# Fitting a minibinder to a STAS domain

The surface this binder covers is a patch of helices and adjoining loops on a STAS domain-containing protein from an Acidobacteriota bacterium. Small and hydrophobic residues dominate it, with a few polar and charged ones among them.

Target sequence: MSRQDKERKLRLSLETRVTEDVTVICCKGRIAYGAEAAALSGEFAELAPQIRRVVIDLTGVELIDAAGLGALISVALTAQASQCSVTLAAPGGLIRQLLELTRLTSVFELYPTLDAATVASRGQAA

Starting minibinder, 91 residues: MSYEELVDEFYDLMEESRRRVYRIAEEGGDDADEEIRRIFDEAQEIHERAREAIEELDDEDRELAYLGIQIQAIRLAITIARIMYRRRRRN

A model of the two together, with the target as the first chain:
Amino acid sequence: MSRQDKERKLRLSLETRVTEDVTVICCKGRIAYGAEAAALSGEFAELAPQIRRVVIDLTGVELIDAAGLGALISVALTAQASQCSVTLAAPGGLIRQLLELTRLTSVFELYPTLDAATVASRGQAA
Amino acid sequence: MSYEELVDEFYDLMEESRRRVYRIAEEGGDDADEEIRRIFDEAQEIHERAREAIEELDDEDRELAYLGIQIQAIRLAITIARIMYRRRRRN
């Protein structure tokens, strides 16, 4: 496969939007393998110096593997360094269980819906 | 390099990373968070190198090697998450 074809086959789509001082990164697909996980952590690293409140919307996330967990840890470390708050929203049942089993729920606040996460994000100190 | 050698090298490096992280967390100090971040970044680079090397293996060997490196990467991620939790509660 050409390099272009491989990049077009990334199994992760990221879309960023801003609503009332909260930046939402909408994730769809898989936060897995190096390229997809790096896309998430890289997007966050570019945004973090400029923003204070982020919600990572997991509604469309089908899978997180070890590389994806690494990307979330990278996000947490970057957020701490940039004084940016990060909240996770709307994981599916299996993803939620993974986050609980790995104790990432003690690093990120997790909410069952995007709306709840957004409200909670506004109430947190950056 | 055979897949067994790759997995063994990765295993050793991840275990060393976990020991370093525990040591830094136990000692504390003002630079502990920065040092933990450096260890994590090093481990992520090694994980990516191992994953890329695994892609060059035959399908059968690739699946076995991938499972091995995922287990060790998850163990390190759990360690760091627990340490970050404890350190945040002290603030």

All structures and binding effects described here come from computation, not from experiment. Each mutant is made by editing the binder's parent sequence, the best design so far, and is compared with it.

## The binder's second and third helices

What does Tyr66Trp + Ala81Gln do? Both sit in the third helix, with no assignable contacts because the starting design has no reliable pose.

Prediction: The mutant ranks lower. Its placement is also uncertain, so contacts cannot explain the result.

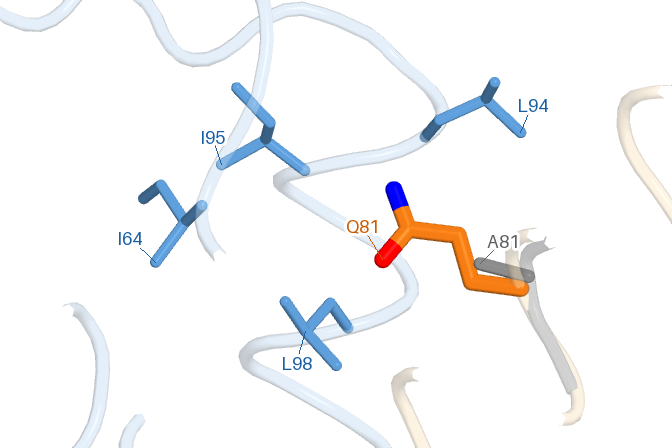
Ala81Gln near target Ile64, Leu94, Ile95 and Leu98, with the old binder laid onto the new pose; old side chains are gray, new ones orange and target residues blue. These views use one predicted model apiece and draw its polar contacts as dashes; a bond that most other predictions lack is treated as absent in the text.

How does Phe40His fare? The second-helix phenylalanine likewise has no dependable contacts.

Prediction: This edit is predicted to boost binding and is kept. A credible pose emerges, with His40 against target Gly70, Ile73, Ser74 and Leu77, hydrogen bonding to Ser74 and to the backbone of Gly70 and Ser74. Histidine keeps a flat ring but adds polar nitrogens, which probably fix its position on the target helix.

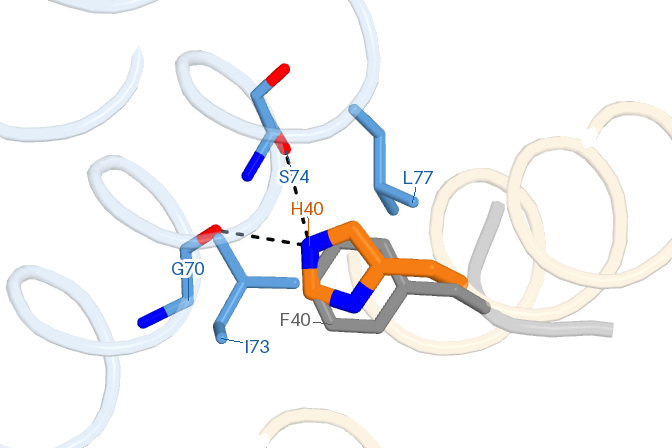
Phe40His with target Gly70, Ile73, Ser74 and Leu77.

What about Arg37Tyr, a turn earlier? The arginine lies against target Leu77 and hydrogen bonds to Thr78.

Prediction: It ranks worse, and the pose becomes uncertain. A stiff aromatic ring may fit here less well than a flexible chain.

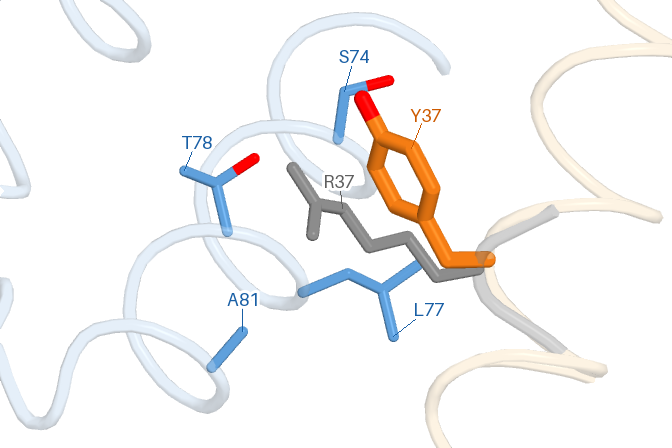
Arg37Tyr with target Ser74, Leu77, Thr78 and Ala81.

## The hydrophobic face and its edges

What follows from Ala77Arg? This third-helix alanine only grazes target Leu69 and Ile73.

Prediction: The mutant is predicted to bind far more weakly, with no trustworthy pose. Burying a long, charged side chain against hydrophobic residues is the likely cost.

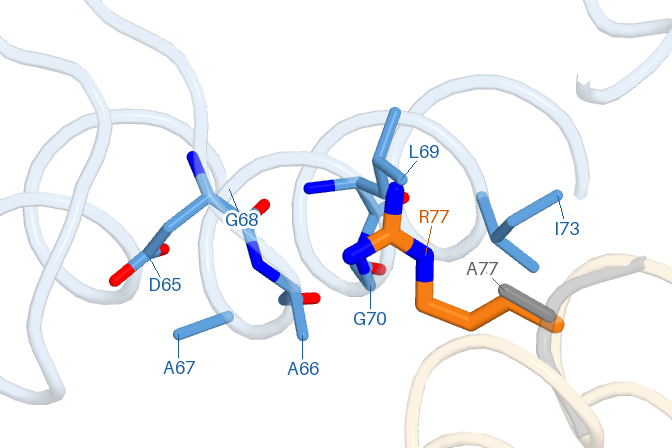
Ala77Arg laid onto the earlier design's pose, with target residues Asp65 through Gly70 and Ile73.

How does Ile74Phe + Ile78Phe compare? These third-helix isoleucines touch target Ala66 and Thr102, respectively.

Prediction: It ranks lower and loses its defined placement. The rings may crowd the interface, though either could be responsible.

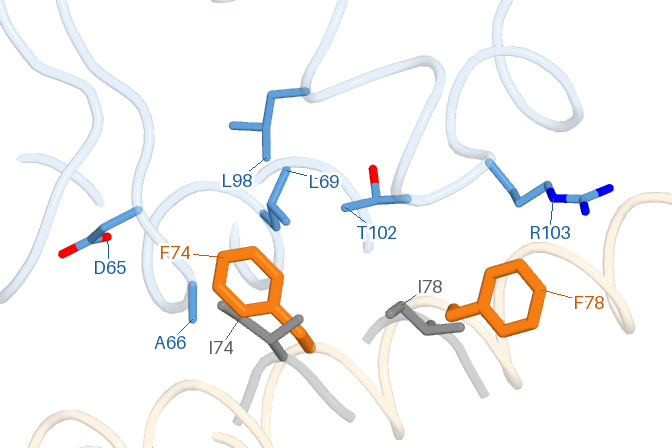
Ile74Phe + Ile78Phe with target Asp65, Ala66, Leu69, Leu98, Thr102 and Arg103.

What happens with Arg37Gln + Arg51Ala? In the second helix, Arg37 contacts target Leu77 and Thr78, while Arg51 rests on target Tyr33.

Prediction: The rank is essentially unchanged, and the parent sequence stays. Gln37 still meets Leu77, without the Thr78 hydrogen bond, and Ala51 still meets Tyr33. Neither arginine's charge appears essential.

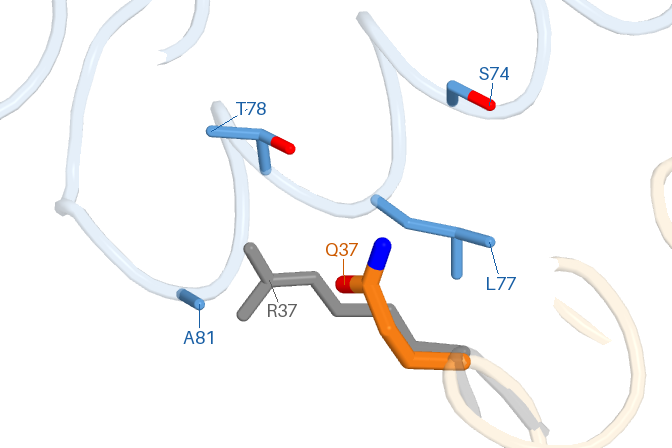
Arg37Gln with target Ser74, Leu77, Thr78 and Ala81.

And Arg37Lys + Ile80Ala? Arg37 has those same partners, and third-helix Ile80 leans on target Ile73.

Prediction: The pair is predicted to diminish binding sharply, leaving no reliable pose. Since position 37 tolerates glutamine, lost hydrophobic bulk at 80 is the likelier cause, but it is not tested alone.

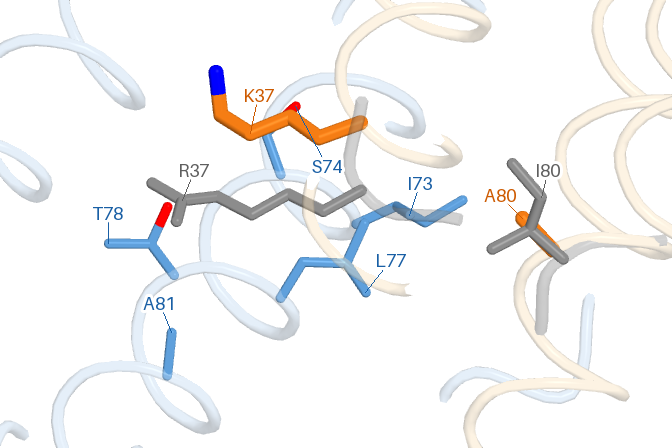
Arg37Lys + Ile80Ala with target Ile73, Ser74, Leu77, Thr78 and Ala81.

## Around the target's Thr102 and Arg103

What does Ile78Ala do? The isoleucine presses against target Thr102.

Prediction: The mutant ranks higher and becomes the parent sequence. Ala78 keeps that contact, and binder Ala81 now reaches target Leu104, although His40 loses its bond to the Ser74 backbone. A smaller side chain probably lets the helix settle closer, consistent with the earlier phenylalanine result.

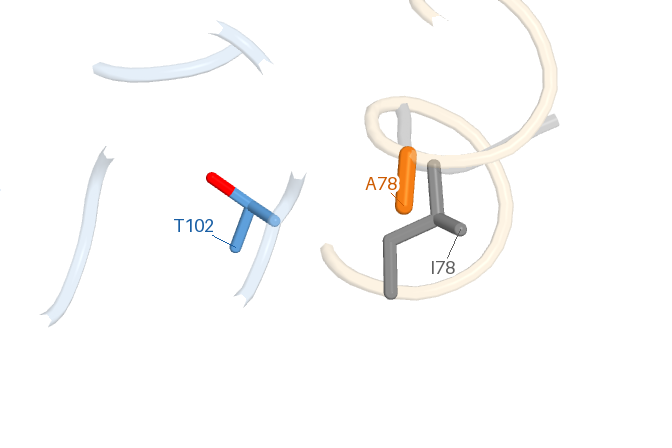
Ile78Ala with target Thr102.

How does Gln70Asn + Ala81Phe fare? In the third helix, Gln70 touches target Asp65 and Ala66 and hydrogen bonds to the Ala66 backbone; Ala81 touches target Leu104.

Prediction: It ranks much worse, without a dependable pose. Shorter reach at 70 and crowding at 81 could both contribute.

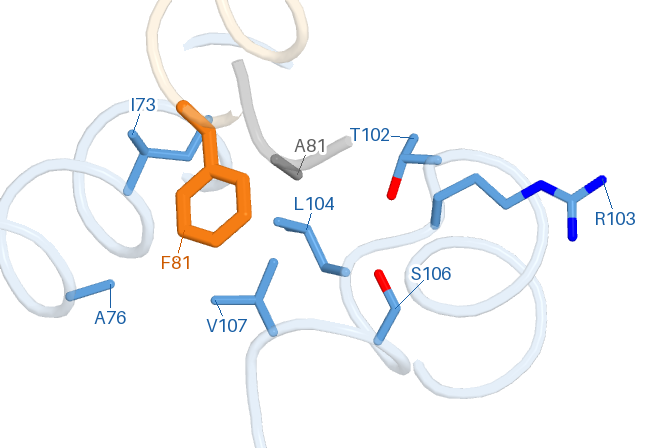
Ala81Phe with target Ile73, Ala76, Thr102, Arg103, Leu104, Ser106 and Val107.

What about Ala81Pro + Arg88Ser? Ala81 sits against target Leu104, and Arg88, further along the helix, brushes target Val107.

Prediction: Binding is predicted to be weaker. Pro81 touches target Ile73, Arg103, Leu104 and Val107 and makes a backbone hydrogen bond to Ser106, while Ser88 has no lasting partner. Proline's strain on the helix, or the loss of Arg88, may outweigh the added contacts.

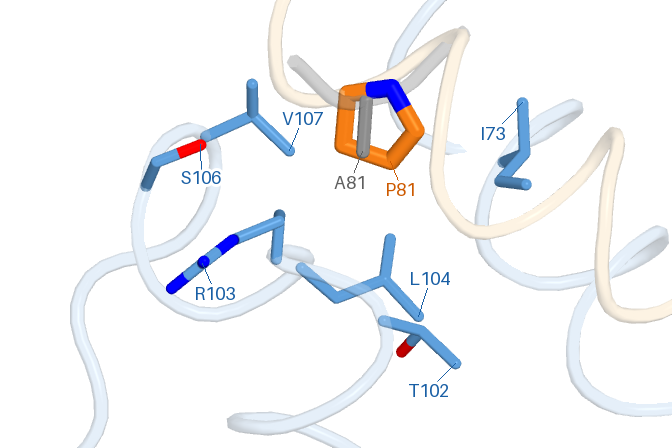
Ala81Pro with target Ile73, Thr102, Arg103, Leu104, Ser106 and Val107.

What comes of Arg51Ser + Ile80Glu? The old residues touch target Tyr33 and Ile73, respectively.

Prediction: The mutant ranks far lower and cannot be placed with confidence. Position 51 tolerates alanine, so suspicion falls on the charge introduced beside hydrophobic Ile73.

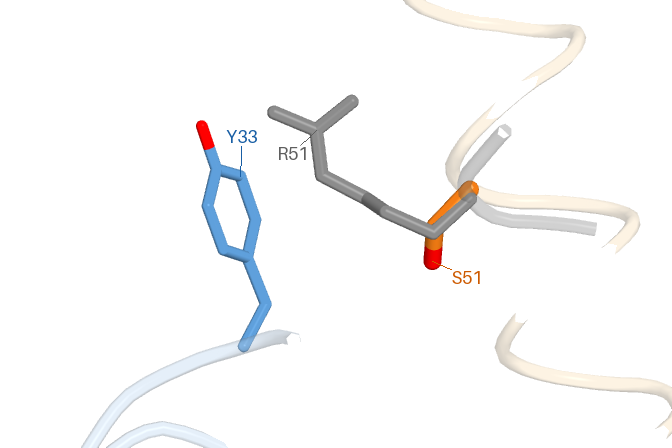
Arg51Ser laid onto the earlier design's pose, with target Tyr33.

How does Ile74Met + Arg82Glu compare? Ile74 contacts target Ala66, and third-helix Arg82 lies near the similarly charged target Arg103.

Prediction: It is predicted to bind more tightly, and both edits carry forward. Met74 spreads across target Asp65, Ala66 and Leu69, while Glu82 has no persistent contact. Flexible packing and relief of charge repulsion are both plausible contributors.

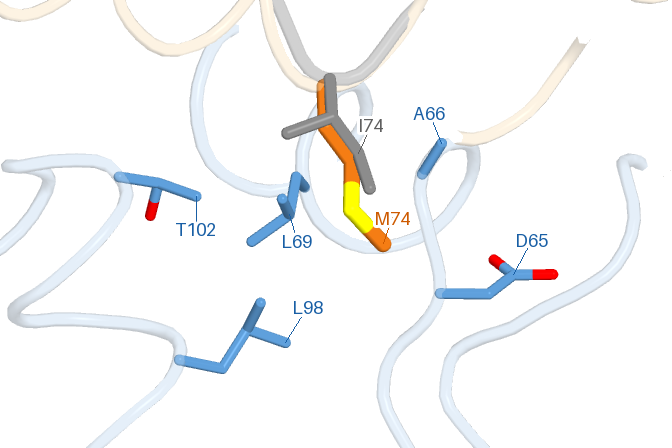
Ile74Met with target Asp65, Ala66, Leu69, Leu98 and Thr102.

## Along the target helix from Ala66 to Thr78

What does Arg37His + Gln70Asn do? Arg37 now only skims target Leu77 and Thr78; Gln70 retains its Asp65 contact and its packing and backbone bond with Ala66.

Prediction: The pair is predicted to diminish binding greatly. His37 rests on Leu77 and Thr78, and binder Glu48 gains a hydrogen bond to the target's Gly34 backbone. Asn70 touches Ala66 without bonding to it, a possible source of the drop.

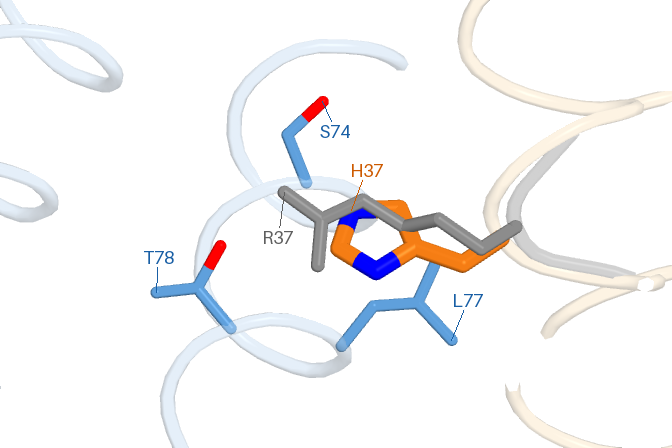
Arg37His with target Ser74, Leu77 and Thr78.

What happens with Asp41Glu + Ala77Leu? Second-helix Asp41 has no stable partner, and Ala77 makes slight contact with target Leu69 and Ile73.

Prediction: This mutant ranks better and is the new parent sequence. Leu77 nestles against target Leu69 and Gly70, while Glu41 stays unengaged. Binder Met74 trades target Asp65 for Thr102, binder Ala81 gains Arg103, and binder Ile80 leaves Ile73. Leucine plausibly fills a hydrophobic space unsuited to arginine, although its effect is not isolated.

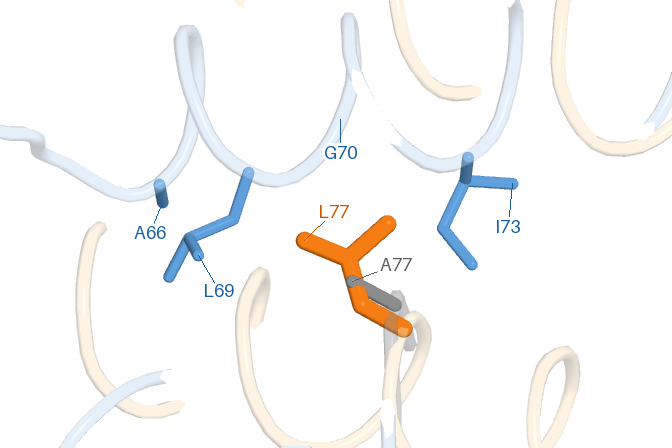
Ala77Leu with target Ala66, Leu69, Gly70 and Ile73.

And Arg37His + Ala81Ser? Arg37 now lies on target Leu77 and hydrogen bonds to its backbone; Ala81 touches target Arg103 and Leu104.

Prediction: The rank holds about level, so neither edit is kept. His37 still meets Leu77, and Ser81 touches Arg103 and bonds to the target's Thr102 backbone. Binder Glu41 replaces Gln44 in bonding to target Ser74. These exchanges may roughly cancel.

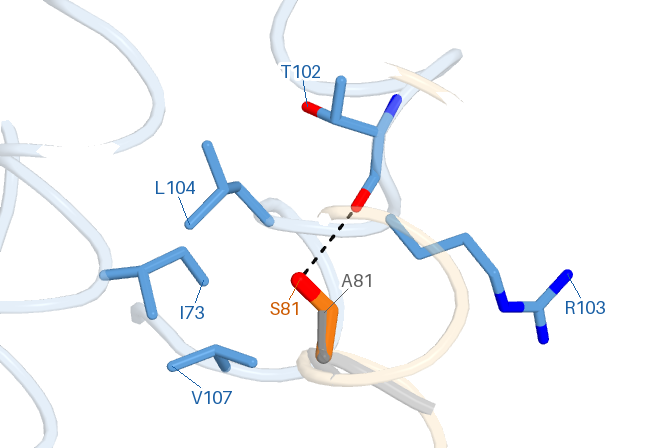
Ala81Ser with target Ile73, Thr102, Arg103, Leu104 and Val107.

How does Arg37Gln + Glu82Arg fare? Arg37 has the same hold on target Leu77, and Glu82 lightly touches target Arg103.

Prediction: It ranks lower. Gln37 keeps the packing but not the backbone bond, and Arg82 finds no steady partner. As glutamine is tolerated earlier, restoring positive charge near Arg103 is a reasonable suspect.

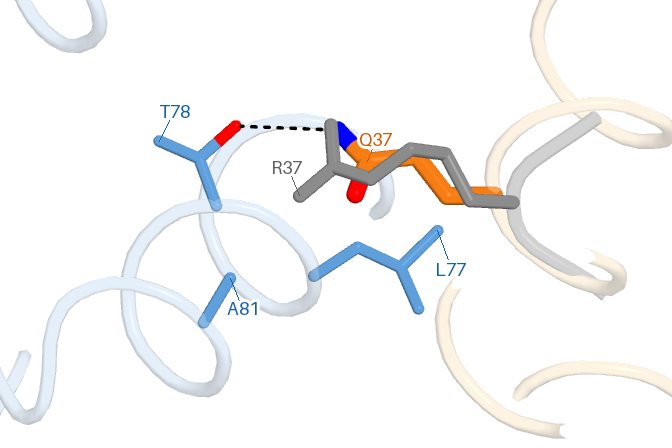
Arg37Gln with target Leu77, Thr78 and Ala81.

What does Gln70Asn do alone? The glutamine sits against target Ala66 and hydrogen bonds to its backbone.

Prediction: The mutant is predicted to bind more weakly. Asn70 keeps the contact but loses the bond; binder His47 leaves target Ala67, while binder Leu77 gains Ile73. Asparagine, one methylene shorter, apparently cannot reach, which fits both paired mutants containing it.

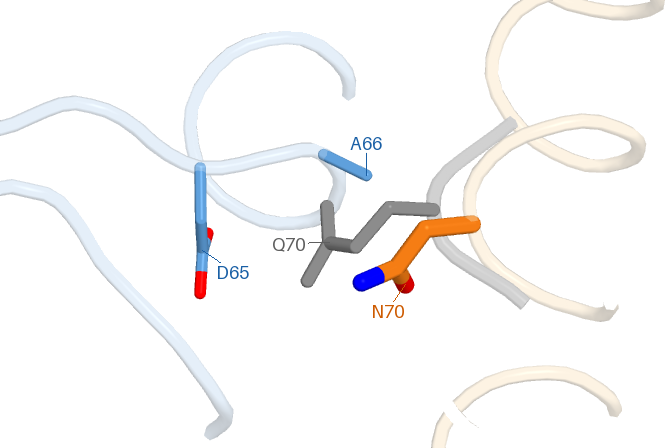
Gln70Asn with target Asp65 and Ala66.

## The binder's C-terminus

What about Arg90Gln? This third-helix arginine has no lasting contact with the target.

Prediction: The rank barely moves, and the parent sequence stands. Gln90 is equally unengaged, as expected away from the interface.

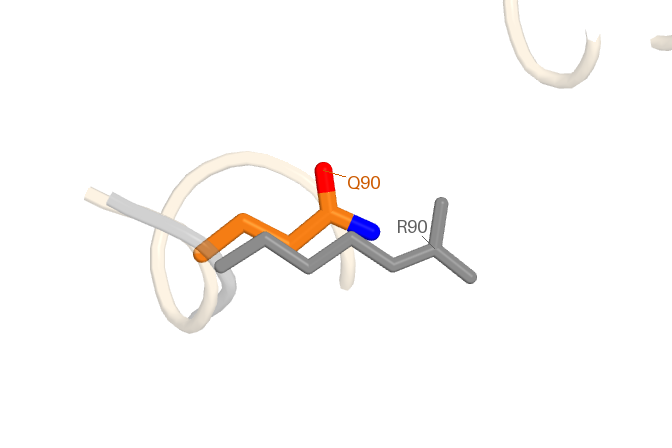
Arg90Gln, with no target residue close enough to be drawn.

## What this target wants from a binder

The best design carries Phe40His + Asp41Glu + Ile74Met + Ala77Leu + Ile78Ala + Arg82Glu. It ranks far higher than the start and has a confidently predicted interface.

Final sequence: MSYEELVDEFYDLMEESRRRVYRIAEEGGDDADEEIRRIHEEAQEIHERAREAIEELDDEDRELAYLGIQIQAMRLLATIAEIMYRRRRRN

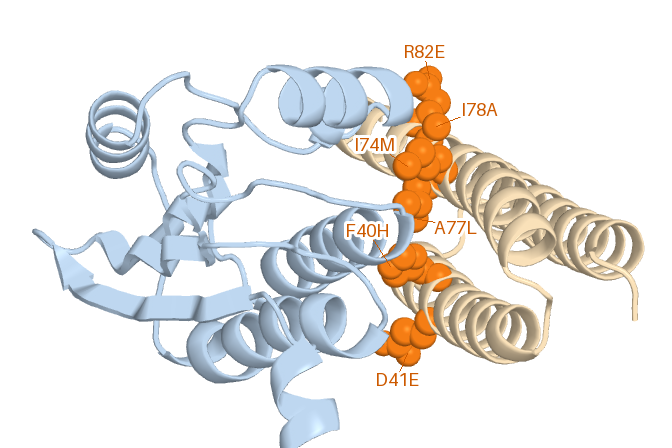
The final complex, with the target pale blue, the binder pale orange and side chains that differ from the start as orange spheres.

The predictions favor polar anchors on either side of a hydrophobic center. Binder His40 supplies a ring that hydrogen bonds to target Gly70 and Ser74, and Gln70 an amide long enough to reach the Ala66 backbone. Single edits support both.

Between them, the predictions favor flexible or aliphatic side chains, binder Met74 and Leu77, against target Leu69, though each arrives with another edit. Small residues suit binder positions 78 and 81, facing target Thr102 to Leu104. Position 80 seems best left as isoleucine, and glutamate appears preferable to arginine at 82.

Binder positions 37 and 51 are more forgiving, and 90 seems to matter little. Binder Asp33, Gln44, His47, Met84 and Tyr85 also contact the target but are never varied, and Arg88 bonds to the target's Val107 backbone.

The predictions argue against arginine at binder position 77, asparagine at 70 and tyrosine at 37. On the weaker evidence of paired edits, they also disfavor phenylalanine at 74, 78 or 81, glutamine or proline at 81, and alanine or glutamate at 80.